# Replacing residues in a nanobody against a Fibrobacter GIY-YIG protein

The target is a GIY-YIG domain-containing protein from Fibrobacter.

Target sequence: MPHFVYMLRCAGNRIYTGYAVDVEARFEQHKSGKGAKFTKAFPPQCILRQFELNSHEEALRLEARIKKLPRPQKEMLAAGDEALAAELLAGLGETLEESRARKRREKRKNITSHDD

Starting nanobody, numbered sequentially along the chain: QVQLQESGGGLVQPGGSLRLSCAASGFTFSDYQMYWVRQAPEKGLEWVSTIDHLGGYIYYKDSVKGRFTVSRDNAKNTLYLQMNSLKPEDAAQYYCAHLSVYTGGRSKVDYRGQGTQVTVSS

Predicted complex (target, then binder):
Amino acid sequence: MPHFVYMLRCAGNRIYTGYAVDVEARFEQHKSGKGAKFTKAFPPQCILRQFELNSHEEALRLEARIKKLPRPQKEMLAAGDEALAAELLAGLGETLEESRARKRREKRKNITSHDD
Amino acid sequence: QVQLQESGGGLVQPGGSLRLSCAASGFTFSDYQMYWVRQAPEKGLEWVSTIDHLGGYIYYKDSVKGRFTVSRDNAKNTLYLQMNSLKPEDAAQYYCAHLSVYTGGRSKVDYRGQGTQVTVSS
């Protein structure tokens, strides 16, 4: 069974992040007013990006990580940025603290990578 | 059934221009963010541009900024890519897509058409 995290553009230029096994069917539910509280208040306008995960637990973790992103990073991710996607999916089986420790190490490693 | 048909490719000299089209059917075009991607021989798939459902948010790969312009006409279910100042490194098979799914550590773009070839040679 596939597990997807997806991003939608919604009314008022808002971004909604959700989980589904069938993103297009879920999008239709949102459009018909049978979706989430957020998408009832701010109707969905288009599907932006999808992420396929191996388990429900990994999908819920990714969904939470995406929801916490600052708006500029949500826009980068929705547009198709690969490096940010790889960063967010890295260590989905890790605890939150283990993931944060790895990201701190990766940031130090990337301090001199601005000339990429 | 989703169908995407690319056209407008051809042979041009460096510095030339081409306008690609992507005719869409089988889905509600205005419900989707659209993508242009390209593939050169023996290379992986490369993202070129993204445009939202109304053309309000537009993104380009750095190497094509200022030279390429993506647009869409939702009344005609058509996506466009105007390519100016073409360079040899732009030569590729160009595809449009309506879905981008990140899986297995990379994006898989659901390109359904045969693509259109852009060839740049002096």

All structures and binding changes here are computed predictions, not laboratory measurements.

## Serine 100 to asparagine and aspartate 110 to proline

Looking at serine 100 to asparagine with aspartate 110 to proline, the predicted binding verdict is strongly favorable. In the binder's CDR3, Ser100 only grazes target Arg49 and Gln50. Asn100 rests against Arg49, hydrogen-bonds to it, and pairs backbones with Gln50. Binder position 110 makes no lasting contact either way, and binder His53 loses its hydrogen bond to target Gln45. The new bonds plausibly help, but proline may also shape the loop. Both replacements enter the working design.

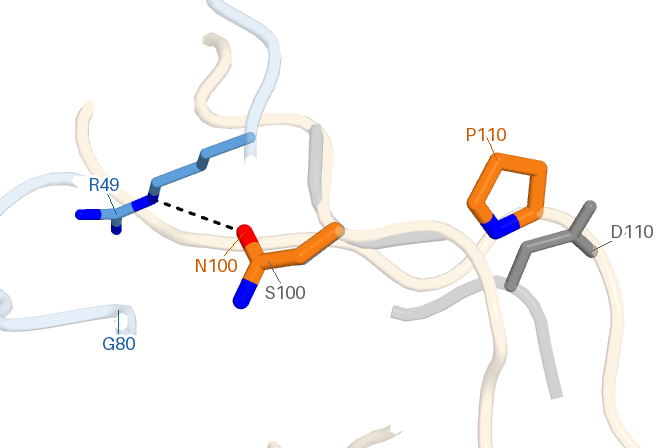
Serine 100 to asparagine and aspartate 110 to proline, with old side chains gray, new ones orange, and target Arg49 and Gly80 blue. The close-ups each come from a single predicted structure, whose polar contacts are dashed; the discussion ignores those that don't recur across predictions.

## Threonine 50 to isoleucine and serine 107 to tryptophan

I'd call threonine 50 to isoleucine with serine 107 to tryptophan a heavy loser for predicted binding. Both remove a binder hydroxyl: Thr50 in CDR2 hydrogen-bonds to the target's Ala79 backbone, and Ser107 in CDR3 to target Arg49 and Glu82. The new residues offer only packing, which apparently cannot compensate, even though tryptophan reaches target Phe51 and Gly80. Neither is kept.

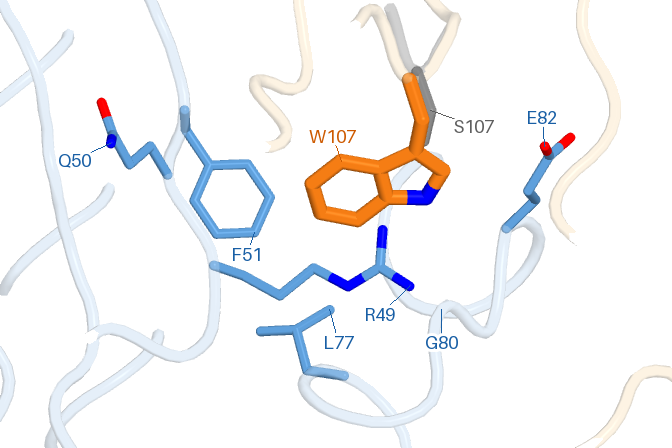
Serine 107 to tryptophan, with target residues including Arg49, Phe51, Gly80 and Glu82.

## Tyrosine 32 to leucine and aspartate 52 to glutamate

For the variant combining tyrosine 32 to leucine and aspartate 52 to glutamate, predicted binding is far worse. In the working design, Tyr32 in CDR1 lies against target Ile47, and Asp52 in CDR2 brushes target Arg9. The variant cannot be placed reliably on the target, so its contacts offer no explanation. Both replacements are dropped.

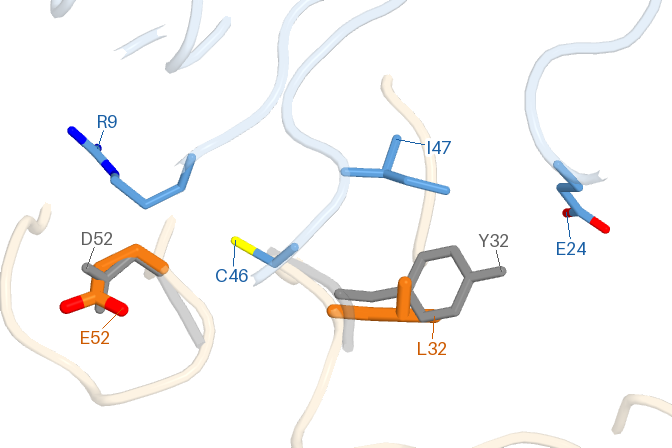
Tyrosine 32 to leucine and aspartate 52 to glutamate, overlaid on the working design's pose beside target Arg9, Glu24, Cys46 and Ile47.

## Histidine 98 to methionine

What is modeled here is histidine 98 to methionine, and it appears to impair binding. His98 in CDR3 makes glancing contact with target Glu24, while methionine has no consistent partner. Binder Asp31 also loses its packing against target Phe27 and its backbone bond to target Ile47, suggesting that histidine helps position CDR1. His98 stays.

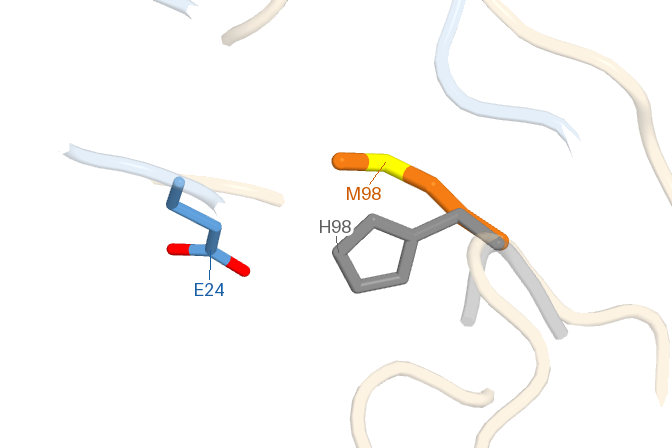
Histidine 98 to methionine, with target Glu24.

## Histidine 53 to aspartate and serine 107 to leucine

Our model estimates that histidine 53 to aspartate with serine 107 to leucine greatly diminishes binding. His53 in CDR2 rests on target Gln45 and Cys46, whereas aspartate keeps only Cys46. Binder Leu107 gives up serine's hydrogen bonds and merely skims target Glu82. Either loss could contribute, and the working design is unchanged.

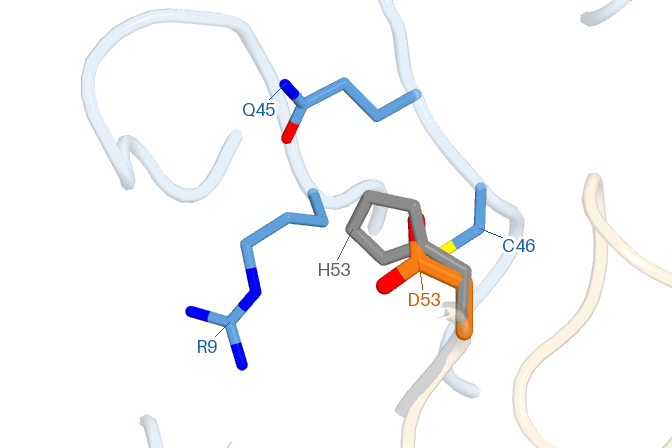
Histidine 53 to aspartate, with target Arg9, Gln45 and Cys46.

## Tyrosine 35 to arginine

Looking at tyrosine 35 to arginine, the computed binding verdict is unfavorable. Both residues hydrogen-bond from CDR1 to the backbone of target Leu48, so the contacts do not explain the difference. A flexible, charged side chain may fit less comfortably than a rigid ring. Tyr35 is retained.

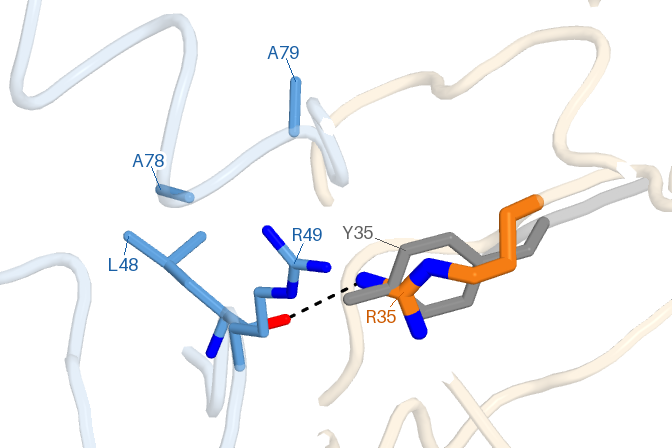
Tyrosine 35 to arginine, with target Leu48, Arg49, Ala78 and Ala79.

## Tyrosine 32 to valine

I'd call tyrosine 32 to valine a loser for predicted binding, by a wide margin. The short valine loses the ring's contact with target Ile47. Its neighbor Asp31 also loses contact with target Phe27 and its salt bridge to target Lys31, so the ring may brace this part of CDR1. New contacts from binder Trp47 to target Ala79 and Gly80 do not rescue the design, and Tyr32 stays.

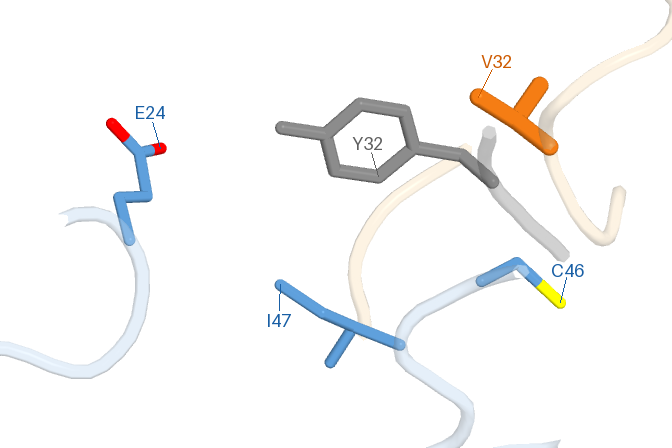
Tyrosine 32 to valine, with target Glu24, Cys46 and Ile47.

## Serine 30 to threonine

For the serine 30 to threonine variant, the interface is predicted to bind better. Threonine keeps a hydroxyl at this CDR1 position and adds a methyl group. Serine grazes target Gln45, and threonine grazes both Gln45 and Cys46, too faint a change to explain the gain. Thr30 joins the working design.

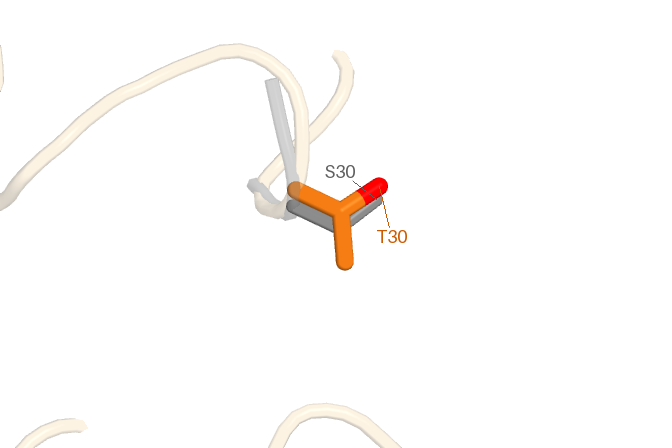
Serine 30 to threonine, with no target residue close enough to draw.

## Glutamine 33 to valine

The replacement modeled here is glutamine 33 to valine, and it appears to impair binding severely. Valine preserves this CDR1 position's backbone pairing with target Ile47 and its packing against target Leu48. It lacks glutamine's amide, however, and the hydrogen bonds to the target backbone at Leu48 and Ala78 disappear. That link between a target strand and helix probably matters, and Gln33 remains.

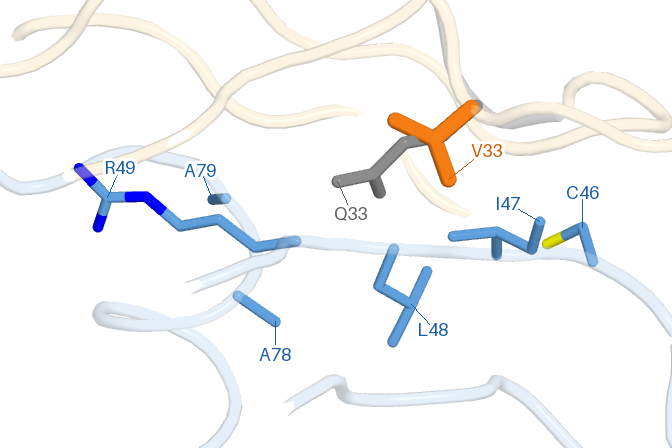
Glutamine 33 to valine, with target residues including Ile47, Leu48 and Ala78.

## Tyrosine 32 to threonine

Our model estimates that tyrosine 32 to threonine sharply diminishes binding. In the current working design, Tyr32 hydrogen-bonds to target Glu24 and leans on target Ile47. Threonine only brushes target Cys46, and binder Asp31 again loses contacts. A hydroxyl seems insufficient without the ring's reach and bulk, so the replacement is discarded.

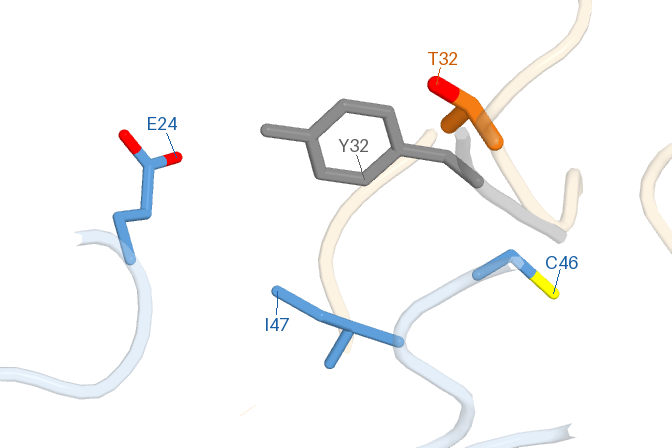
Tyrosine 32 to threonine, with target Glu24, Cys46 and Ile47.

## Valine 109 to tyrosine

Looking at valine 109 to tyrosine, the predicted binding verdict is favorable. Neither residue at this CDR3 position touches the target consistently, so the contacts leave the gain unexplained. The larger ring might support the loop's shape. Tyr109 is carried forward.

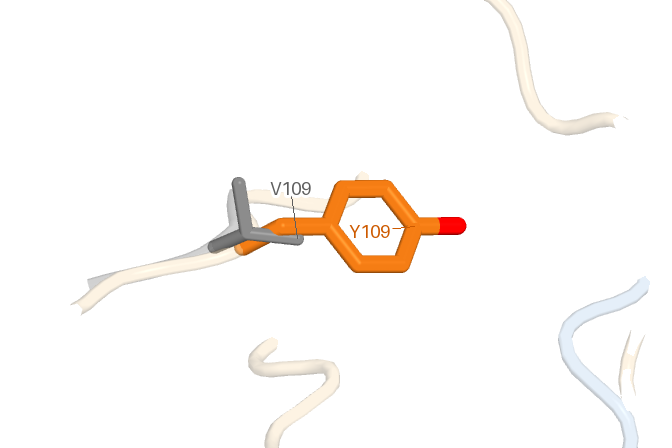
Valine 109 to tyrosine, with no target residue near enough to show.

## Serine 107 to leucine

I'd call serine 107 to leucine, now on its own, a major loser for predicted binding. Binder Ser107 hydrogen-bonds to target Arg49 and Glu82, and its backbone also bonds to Glu82. Leucine simply sets a nonpolar surface against that acidic residue. This replacement could therefore account for much of the earlier loss alongside binder Asp53. Ser107 stays.

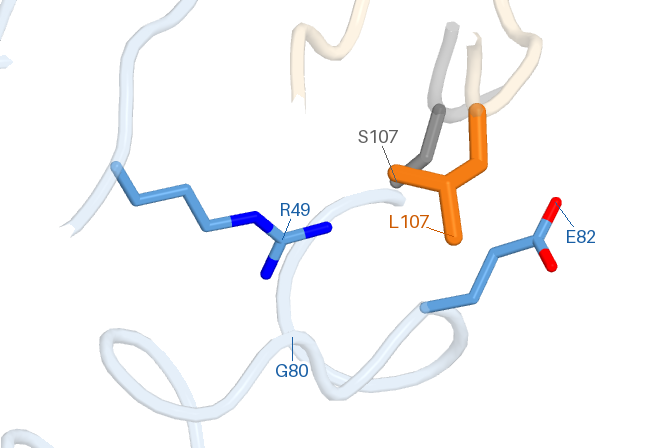
Serine 107 to leucine, with target Arg49, Gly80 and Glu82.

## Tyrosine 35 to isoleucine and threonine 50 to phenylalanine

For the variant with tyrosine 35 to isoleucine and threonine 50 to phenylalanine, binding is expected to be far worse. Binder Ile35 loses the hydrogen bond to the target's Leu48 backbone, while binder Phe50 touches target Ala79 without bonding to it. Binder Gln33 also loses its bonds to target Ile47 and Ala78. The two effects cannot be separated, and neither replacement is kept.

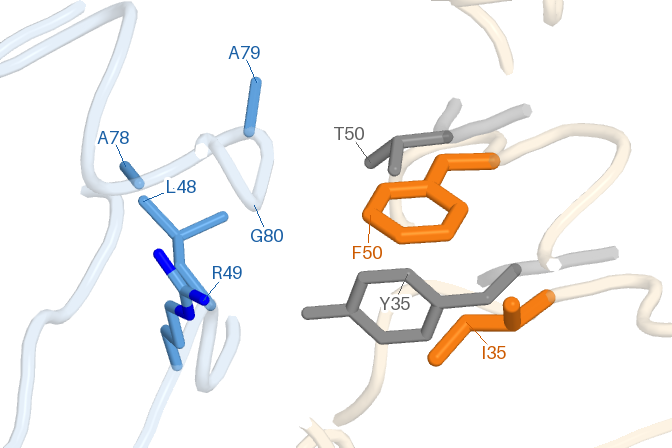
Threonine 50 to phenylalanine and tyrosine 35 to isoleucine, with target residues including Leu48, Ala78 and Ala79.

## Serine 107 to methionine

What is modeled in this design is serine 107 to methionine, and it appears to impair binding greatly. Methionine lies against target Glu82 but forms none of serine's hydrogen bonds. Its flexible chain fares poorly, as branched leucine does, which points to a need for a small, polar residue. The working design keeps serine.

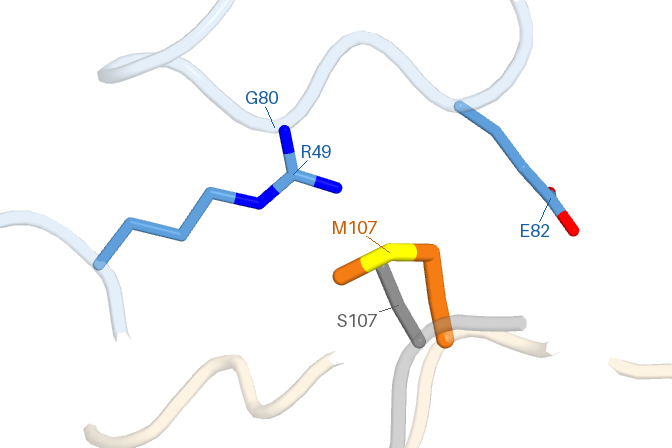
Serine 107 to methionine, with target Arg49, Gly80 and Glu82.

## Asparagine 100 to glutamine

Our model estimates that asparagine 100 to glutamine diminishes binding. Glutamine still touches and hydrogen-bonds to target Arg49, but the backbone pairing with target Gln50 is gone. Accommodating the extra methylene may push the binder's main chain out of line. Asn100 is retained.

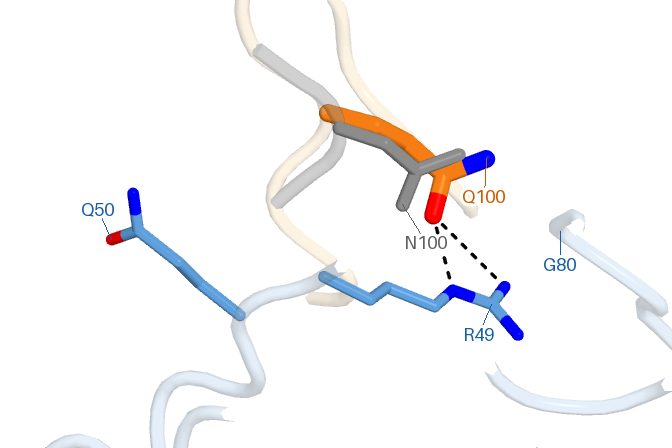
Asparagine 100 to glutamine, with target Arg49, Gln50 and Gly80.

## Threonine 103 to histidine

Looking at threonine 103 to histidine, the computed binding verdict is neutral. Histidine keeps this CDR3 position against target Glu52 but loses threonine's hydrogen bond to it, suggesting that this bond is dispensable. With no clear gain, Thr103 stays.

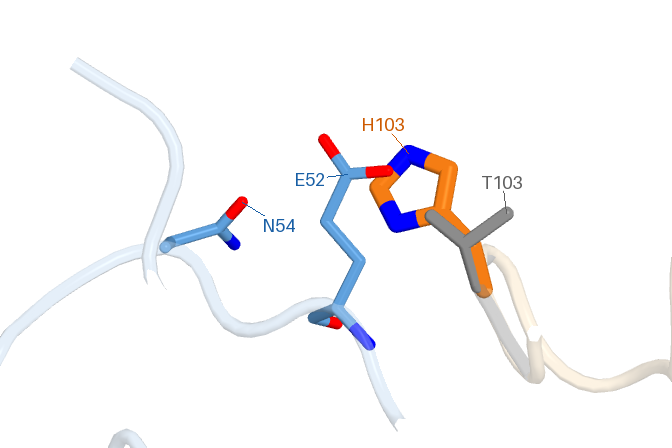
Threonine 103 to histidine, with target Glu52 and Asn54.

## The resulting design and what the target favors

The best design overall combines serine 30 to threonine, serine 100 to asparagine, valine 109 to tyrosine and aspartate 110 to proline. It is predicted to bind far better than the start, with a confidently modeled interface.

Final sequence: QVQLQESGGGLVQPGGSLRLSCAASGFTFTDYQMYWVRQAPEKGLEWVSTIDHLGGYIYYKDSVKGRFTVSRDNAKNTLYLQMNSLKPEDAAQYYCAHLNVYTGGRSKYPYRGQGTQVTVSS

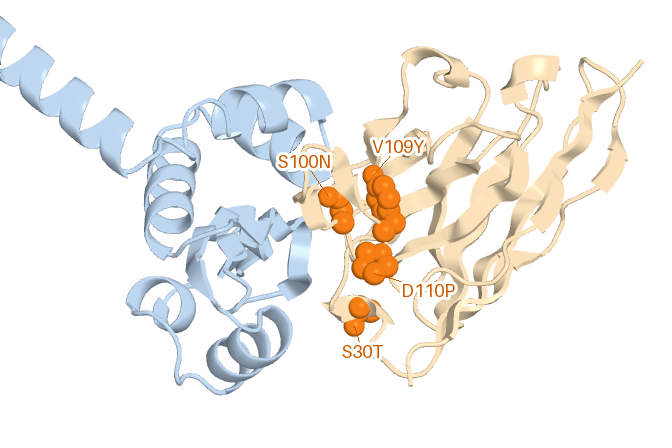
The whole final complex, with the target pale blue, the binder pale orange, and side chains that differ from the start as orange spheres.

The predictions favor a binder that follows the target strand from Ile47 to Glu52, pairing backbones through its own Asp31, Gln33, Asn100 and Tyr102. Binder Tyr102 also lies against target Phe51, Ala85 and Leu89, while binder Tyr57 and Tyr59 hydrogen-bond to target Asn13 and Glu75, respectively, though no design varies these tyrosines.

Among the binder residues compared, the predictions prefer tyrosine at 32 and 35, glutamine's long amide at 33, asparagine's shorter one at 100, and serine's small hydroxyl at 107. A hydroxyl at 50 also looks useful, on evidence from paired replacements only. Thr30, His98 and Tyr109 are favored despite little or no target contact, and position 103 tolerates histidine. Above all, the predictions argue against shrinking Tyr32 or trading the hydrogen bonds of Gln33 and Ser107 for nonpolar contact.